Interviewer: How does an antibody grip a surface that mixes charged side chains, exposed loop backbone and small nonpolar patches? That is the problem posed by this site on glutaredoxin from Candidatus Nanohalobia.

The target is: MSEEIEVFTTPTCPYCTKIKKWLDENNHSYKEHNVGEDKEQAKRMIQRTGQRGVPQTFIGDETVLGFQPDKIEKAIQKEIES

The starting antibody Fv is: VH: EVQLVESGPGLVKPSETLSLTCTVSRFTSYVDLWTWIRQPPGKGLEWIGGIDLIGNTSYSSWAKSRVTISVDTSKNQFSLKLSSVTAADTAVYYCARGIYGGPKMTSYIDLWGQGTLVTVSS VL: DIQMTQSPSSLSASVGDRVTITCQSIKSSDDLSVGWYQQKPGKAPKLLIYETSNLQSGVPSRFSGSGSGTDFTLTISSLQPEDFATYYCAGVESGSSGTTFGQGTKVEIK

Predicted starting complex, target first:
């Protein structure tokens, strides 16, 4: 089962840079959505979580709000095991 | 670099509508909150509300009945209308940008206009 | 709307002093964070600290923020002449766009 990781970011977001670096260092591939430029992904993010803030990480049906590497790792492991 | 400039009448009569426009050099993100804050002379800051480029608004409790914030992306502007003003609405009005990017995803205001004084007087 | 109470309302200090300003909410919340803003007379406020402890780019390292639950603190480790100003805390909860400012703390030269 492939990892289905999506990261929602803006260009001016310091912790968006940190989360991408953490994913890269831990060899997790992901699709980045720049919600500064992509209105439809901004809407989708807000509809799913009720929150406008970034970063947000979607892992299958799981969501992780903000910079929480331990929760991201747990969500990835849960997705792999399902 | 993004700049914000407030414009509008400096004098408004009681019971009328206060109307201000903020011109931005560019809008930066669909999730940023384009915000109005005011400061009565000699007093503290009071958050009024804001709007994102999707059209979602957020208002303080007192503002919901009297305030409309709107955005016109084609003009690089967002605006404030405050109805039924009294002397208590005399303040310096700031437009500002609320952004996100911290670990808890709360909004913080990283850019402010220089402010414009609006006086409510007969 | 959350309520933020700042203390002290004013203080006098000398260059080189360590200055501490506190900001308190009525209710404890893991979702609450605080920003800190500096304002000089006739000028717009300037962001110093976001989300309780994060230093804004370009702000000197003598400024720091801390706190959790109901109690939040801004510290200036060695006060400089340009730091005489009014300071505001600003409370924000996760999932909310609304911001509530404290009443302000005026830091004056002794």
């Amino acid at each position: 089962m492939s990892e289905e990781i999506e990261v929602f970011t803006t260009p001016t977001c310091p912790y968006c840079t940190k989360i991408k670096k953490w994913l890269d260092e831990n060899n997790h591939s992901y699709k980045e959505h720049n919600v500064g430029e992509d209105k439809e992904q901004a809407k989708r993010m807000i509809q799913r979580t009720g929150q406008r803030g970034v970063p947000q990480t979607f892992i299958g049906d799981e969501t992780v709000l903000g910079f929480q590497p331990d929760k991201i790792e747990k969500a990835i492991q849960k997705e792999i095991e399902s | 670099e993004v700049q914000l400039v407030e414009s509008g009448p400096g004098l408004v009569k009681p019971s009328e509508t206060l109307s201000l426009t903020c011109t931005v050099s560019r809008f930066t993100s669909y999730v940023d909150l384009w915000t109005w804050i005011r400061q009565p002379p000699g007093k503290g800051l009071e958050w009024i509300g804001g709007i994102d480029l999707i059209g979602n608004t957020s208002y303080s409790s007192w503002a919901k009945s009297r305030v409309t914030i709107s955005v016109d992306t084609s003009k690089n502007q967002f605006s404030l209308k405050l109805s039924s003003v009294t002397a208590a609405d005399t303040a310096v009005y700031y437009c500002a940008r609320g952004i996100y990017g911290g670990p808890k995803m709360t909004s913080y205001i990283d850019l402010w206009g220089q402010g414009t004084l609006v006086t409510v007087s007969s | 709307d959350i309520q933020m109470t700042q203390s002290p309302s004013s203080l006098s200090a000398s260059v080189g002093d360590r200055v501490t300003i506190t900001c308190q909410s009525i209710k404890s919340s893991d979702d609450l964070s605080v920003g800190w803003y500096q304002q000089k007379p006739g000028k717009a406020p300037k962001l110093l600290i976001y989300e309780t402890s994060n230093l804004q780019s370009g702000v000197p390292s003598r400024f720091s923020g801390s706190g959790s639950g109901t109690d939040f603190t801004l510290t200036i480790s060695s006060l400089q002449p340009e730091d005489f100003a009014t300071y505001y805390c600003a409370g924000v909860e996760s999932g909310s766009s609304g911001t509530t400012f404290g009443q302000g703390t005026k830091v004056e030269i002794k």

Designer: It has to cover nonpolar surface while finding partners for the polar groups it buries. Every structure and outcome here is a computed prediction, not a measurement. Numbering runs sequentially along each chain; HC and LC mark the antibody's heavy and light chains, and unmarked residues are the target's. Each round is compared with the best design so far, the reference.

Interviewer: First come HC Y30->P and LC G95->N. The tyrosine lies against E37, D38 and K39 and makes a backbone hydrogen bond to V35; the glycine grazes Q51.

Designer: Predicted binding is much weaker, and no reliable pose emerges. Proline may distort the loop, though either swap could be responsible.

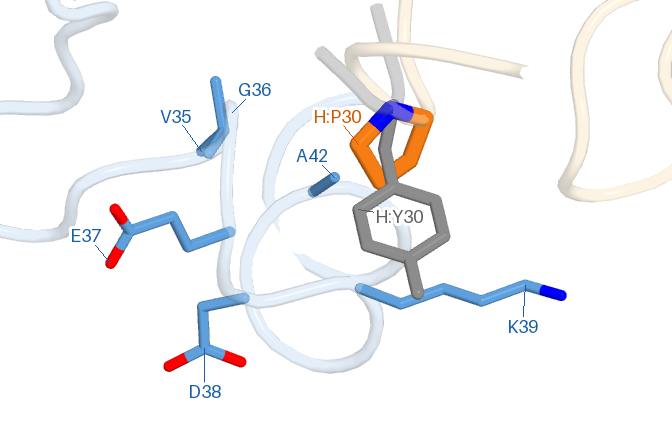
HC Y30->P is shown beside V35 through K39, with the old side chain gray, the new one orange and target residues blue. Dashes in these pictures mark polar contacts in a single prediction; the text counts only contacts that most of the models share.

Interviewer: What about HC D52->G with LC S97->R? The aspartate forms a salt bridge with the target's R52, and the serine hydrogen-bonds to it.

Designer: The pair ranks lower, with its placement uncertain. Removing a negative charge and adding a positive one plausibly suits that arginine poorly.

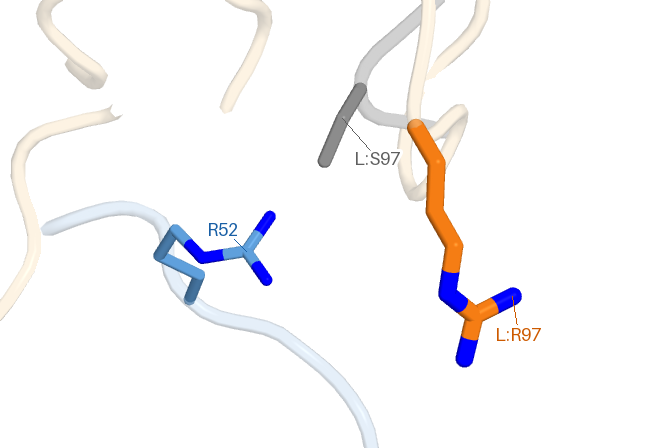
LC S97->R is overlaid on the earlier pose, near R52.

Interviewer: And HC T28->S with HC Y100->H? The threonine skims G36, and the tyrosine rests on R52 and G53.

Designer: They are predicted to be tolerated, ranking about level, so the reference stays. Both positions keep those contacts, although backbone bonds to V35 and Y15 disappear elsewhere. A smaller ring apparently suffices.

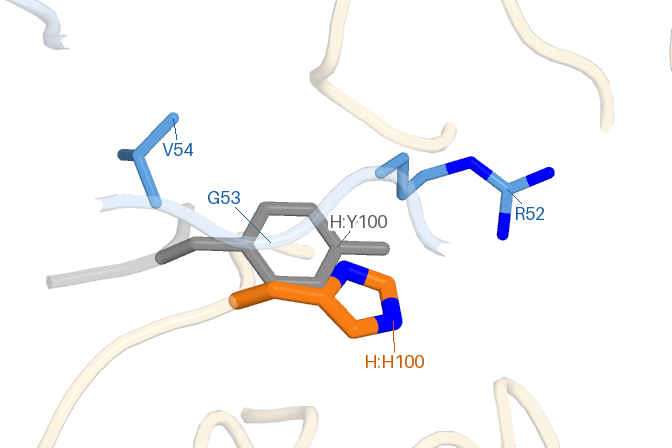
HC Y100->H appears with R52, G53 and V54.

Interviewer: HC V31->Y and HC D52->Q replace a valine touching V35 and R52, and the salt-bridging aspartate. What happens?

Designer: They rank far lower and yield no dependable pose. Tyrosine may crowd the space that valine occupies.

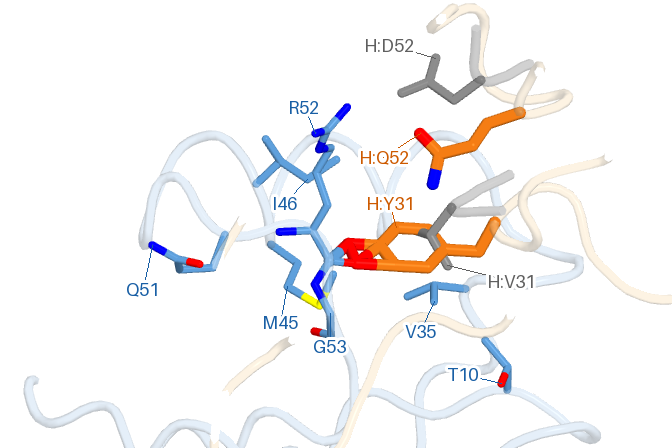
HC V31->Y and HC D52->Q are drawn near V35, I46 and R52.

Interviewer: Take HC P103->E and LC S97->E. The proline contacts Y15 and bonds to F67 backbone to backbone; the serine hydrogen-bonds to R52.

Designer: Predicted binding is stronger, and both swaps enter the reference. HC E103 keeps proline's contacts, while LC E97 has no steady partner. HC L33 now meets R52, and HC G102 gains a backbone bond to V54, though other contacts lapse. Extra negative charge near R52 may help, but neither swap is isolated.

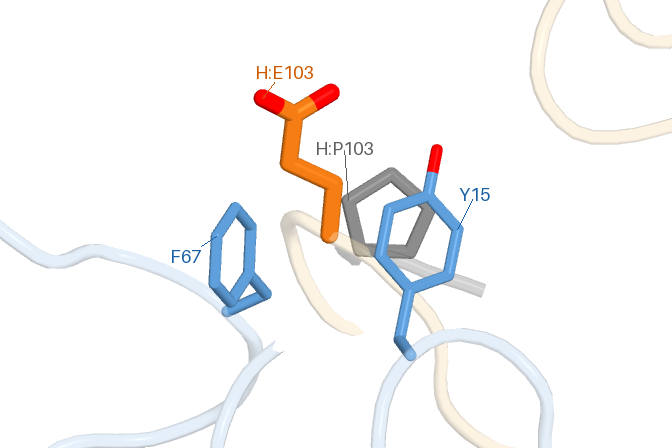
HC P103->E is shown with Y15 and F67.

Interviewer: What of HC T28->S, beside G36, with HC G102->K? That glycine's backbone bonds to V54 and F67.

Designer: This is expected to hurt badly. Lysine lies against P14 and Y15, but those backbone bonds vanish. Since the serine swap is tolerated earlier, lysine is the likelier cause.

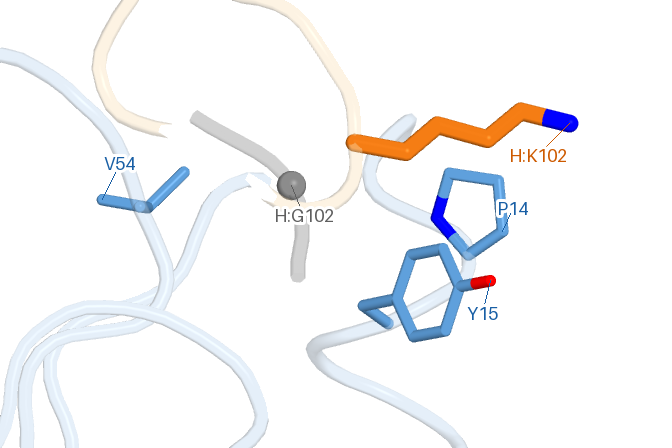
HC G102->K appears among P14, Y15 and V54.

Interviewer: HC D52->E lengthens R52's salt-bridge partner, and HC M105->N replaces a methionine covering G53, V54, Q56, L65 and G66. The result?

Designer: The design ranks far lower, without a trustworthy pose. Short, polar asparagine probably covers that largely nonpolar patch poorly.

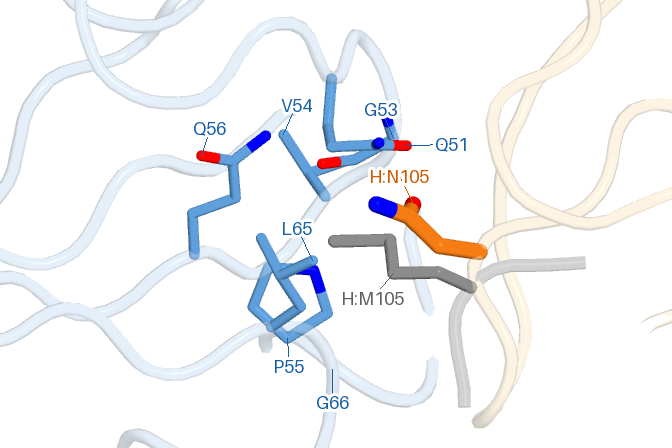
HC M105->N is drawn with G53, V54, L65 and G66.

Interviewer: How about HC Y30->F and HC V31->M? The tyrosine lies along E37 to K39, now bonding to G36's backbone; the valine touches V35 and R52.

Designer: Predicted binding is much weaker. Phenylalanine loses D38 and the backbone bond, while methionine additionally reaches A42 and I46. Contacts lapse in other loops too, suggesting a shifted fit.

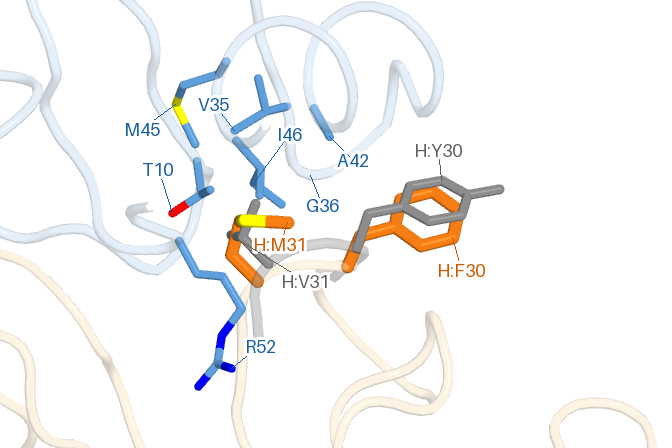
HC Y30->F and HC V31->M appear near V35, G36, I46 and R52.

Interviewer: Consider HC V31->F, HC I54->L and LC G95->F. The valine meets V35 and R52; the isoleucine meets K39, A42 and K43; the glycine brushes Q51.

Designer: Together they are predicted to be very damaging, and the pose is unresolved. Added bulk is a plausible cause.

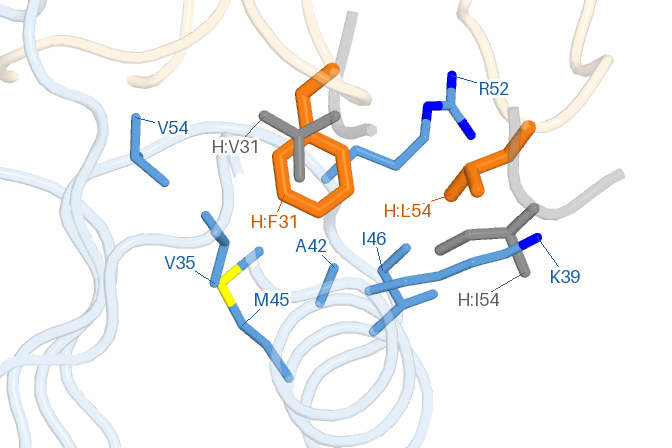
HC V31->F and HC I54->L are shown with V35, K39, A42 and R52.

Interviewer: And HC Y30->T, HC L33->R and HC D52->A? The tyrosine lines G36 to K39, and the other two contact R52.

Designer: They rank far lower, with no convincing placement. Losing the ring and making R52's surroundings more positive could both contribute.

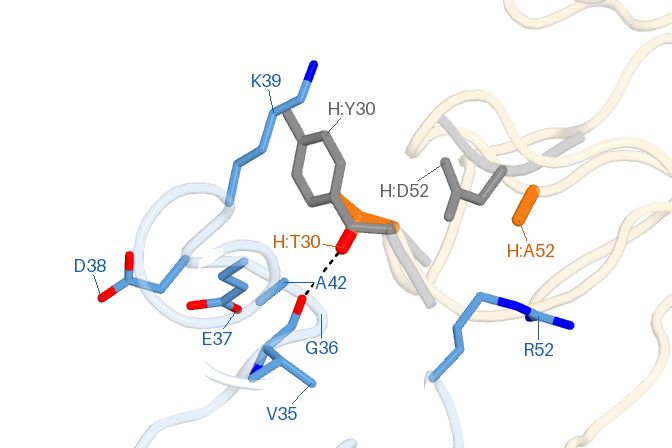
HC Y30->T and HC D52->A are drawn beside G36 through K39 and R52.

Interviewer: HC L53->T and HC G101->A alter light contacts, the leucine's with K39 and the glycine's with G53 and V54. What follows?

Designer: Predicted binding is far weaker. Threonine has no steady contact, alanine grazes V54, and HC E103 loses its backbone bond to F67. These small changes hardly explain the drop; perhaps the loop needs glycine's flexibility.

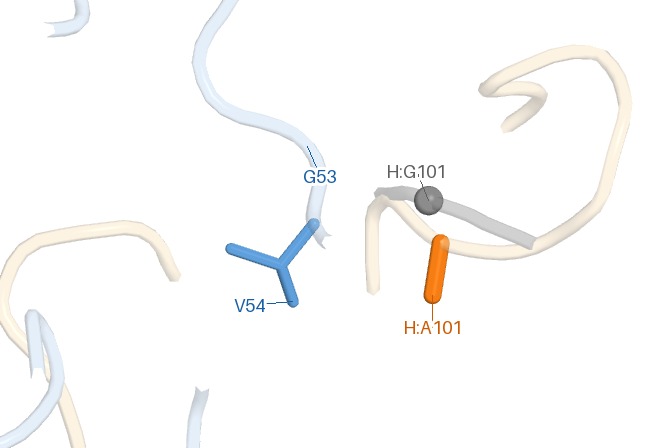
HC G101->A appears beside G53 and V54.

Interviewer: Suppose HC Y30->F, along G36 to K39, accompanies HC M105->Y, on the patch around V54 and L65?

Designer: That is expected to hurt greatly. The new tyrosine hydrogen-bonds to G53's backbone and touches Q51 and L65, but gives up V54, Q56 and G66. Its hydroxyl may redirect the ring, though HC F30, again lacking the G36 bond, could also be responsible.

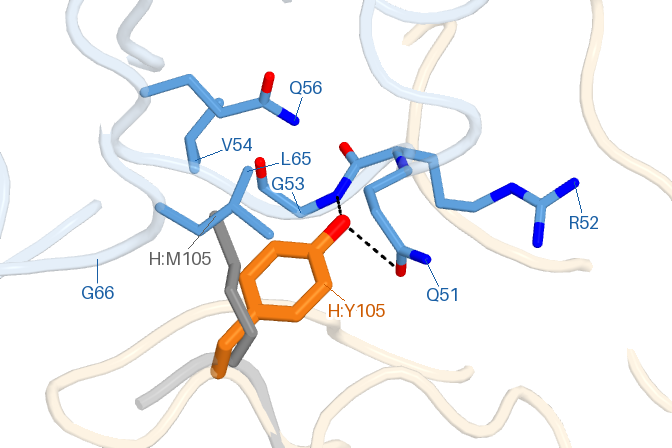
HC M105->Y is shown with Q51, G53, V54 and L65.

Interviewer: Next are HC G98->E and HC G102->S. The first glycine has no steady contact; the second bonds to the backbones of V54 and F67.

Designer: The pair ranks higher and joins the reference. Serine trades those bonds for contact with Y15, glutamate finds no steady partner, and HC Y100 regains G53. With several contacts lost elsewhere, the structure leaves this gain unexplained.

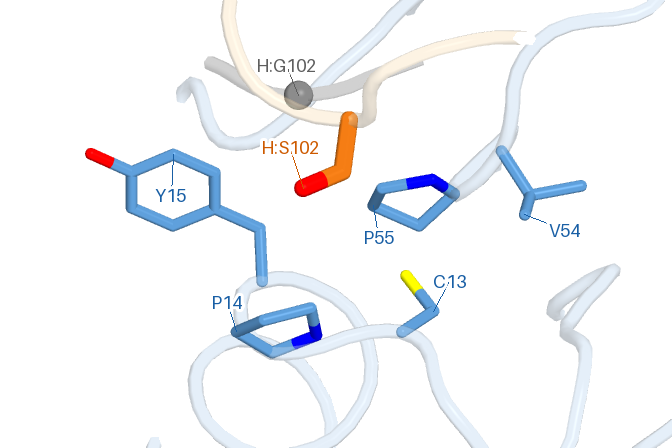
HC G102->S is drawn near P14, Y15 and V54.

Interviewer: What about HC D52->I, HC I99->A and HC M105->F? The aspartate pairs with R52, the old isoleucine has no steady contact, and the methionine covers G53, V54, L65 and G66.

Designer: They are predicted to be advantageous, and all three carry forward. Phenylalanine keeps methionine's contacts and adds P55, HC I52 meets I46, and HC A99 brushes R52. The aspartate's salt bridge goes, but HC V31 and HC E98 gain backbone hydrogen bonds with R52. Better nonpolar packing plus new arginine partners may explain it.

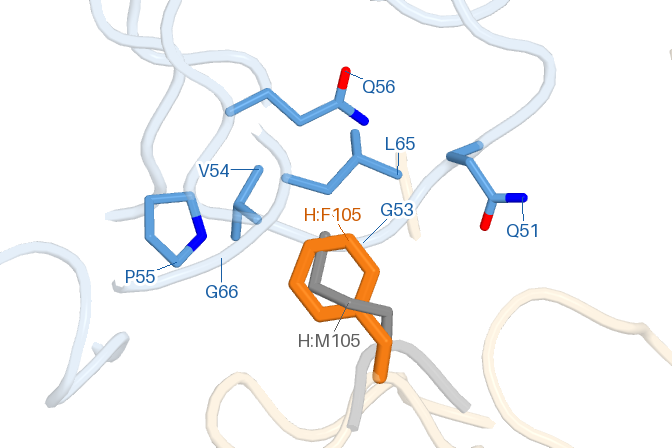
HC M105->F appears with G53, V54, P55, L65 and G66.

Interviewer: Then HC L33->H, where leucine grazes R52, with HC F105->D, where the ring covers that same patch?

Designer: Predicted binding is much weaker. Histidine leans on R52, but aspartate touches only Q51. Leaving the nonpolar patch uncovered is the likely cost.

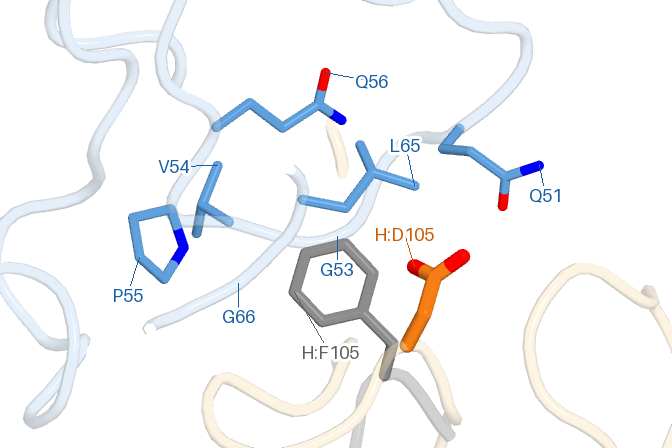
HC F105->D is shown near Q51, V54, P55 and L65.

Interviewer: How do HC Y100->D and HC E103->W fare? The tyrosine rests on R52 and G53, the glutamate on Y15.

Designer: They rank far lower. Aspartate adds a bond to V54's backbone and tryptophan reaches Q68, but two interactions present in the reference disappear: HC S102's bond to Y15 and LC E97's salt bridge with R52. Those losses may outweigh the additions.

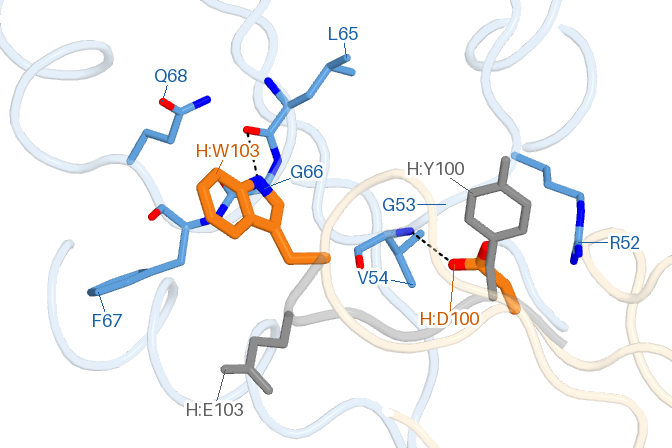
HC Y100->D and HC E103->W are drawn with R52, G53, V54 and Q68.

Interviewer: And HC S29->T with HC S102->P? The first serine skims V35 and G36; the second touches Y15 and hydrogen-bonds to its backbone.

Designer: The combination is predicted to be very damaging. Threonine settles against G36, while HC Y30 loses its bond there. Proline still touches Y15 but cannot donate a hydrogen bond, which probably contributes.

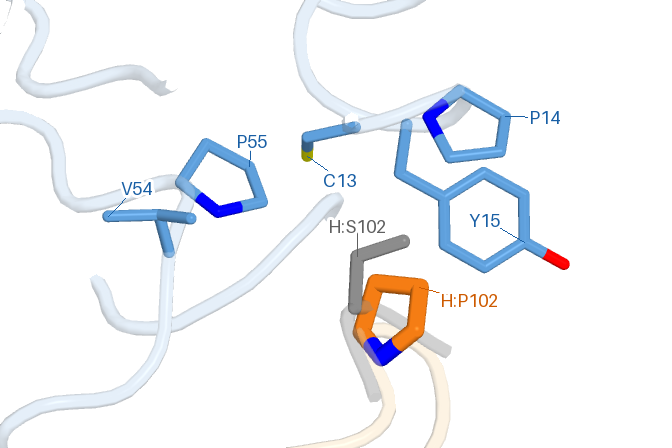
HC S102->P appears beside P14, Y15 and V54.

Interviewer: What of HC D32->N and LC G95->L? The aspartate brushes R52, and the glycine makes a backbone hydrogen bond with Q51.

Designer: They are expected to hurt. Asparagine still brushes R52, while leucine contacts Q51 and L65 without the hydrogen bond. Losing either that bond or the negative charge could matter.

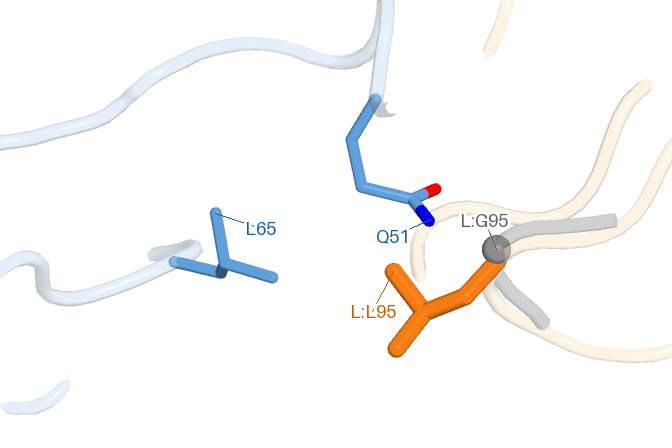
LC G95->L is shown with Q51 and L65.

Interviewer: Which design is best overall?

Designer: The reference carrying HC D52->I, HC G98->E, HC I99->A, HC G102->S, HC P103->E, HC M105->F and LC S97->E. Its predicted binding is far stronger than the starting design's, with a confidently modelled interface.

Its sequence is: VH: EVQLVESGPGLVKPSETLSLTCTVSRFTSYVDLWTWIRQPPGKGLEWIGGIILIGNTSYSSWAKSRVTISVDTSKNQFSLKLSSVTAADTAVYYCAREAYGSEKFTSYIDLWGQGTLVTVSS VL: DIQMTQSPSSLSASVGDRVTITCQSIKSSDDLSVGWYQQKPGKAPKLLIYETSNLQSGVPSRFSGSGSGTDFTLTISSLQPEDFATYYCAGVESGSEGTTFGQGTKVEIK

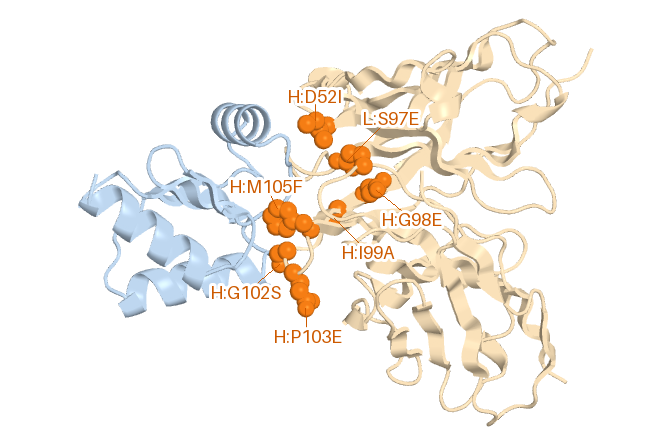
The whole final complex shows the target in pale blue and the binder in pale orange, with side chains that differ from the start as orange spheres.

Interviewer: So what does this target want from a binder?

Designer: The swaps come in groups, so individual preferences are inferences. The predictions favor a hydrophobic side chain at HC 105, such as phenylalanine, over V54, P55 and L65, and isoleucines at HC 52 and HC 54 against the helix bearing I46. They favor surrounding R52 with a ring at HC 100, backbone bonds from HC V31 and HC E98, and an acid at LC 97. HC Y30 lines G36 to K39, while HC S102 and HC E103 meet Y15.

They disfavor polar groups at HC 105, added positive charge near R52, replacing HC Y30, larger residues at HC 31, HC 101 or LC 95, and lysine or proline at HC 102. Extra contacts alone do not ensure stronger predicted binding, especially when they displace existing hydrogen bonds.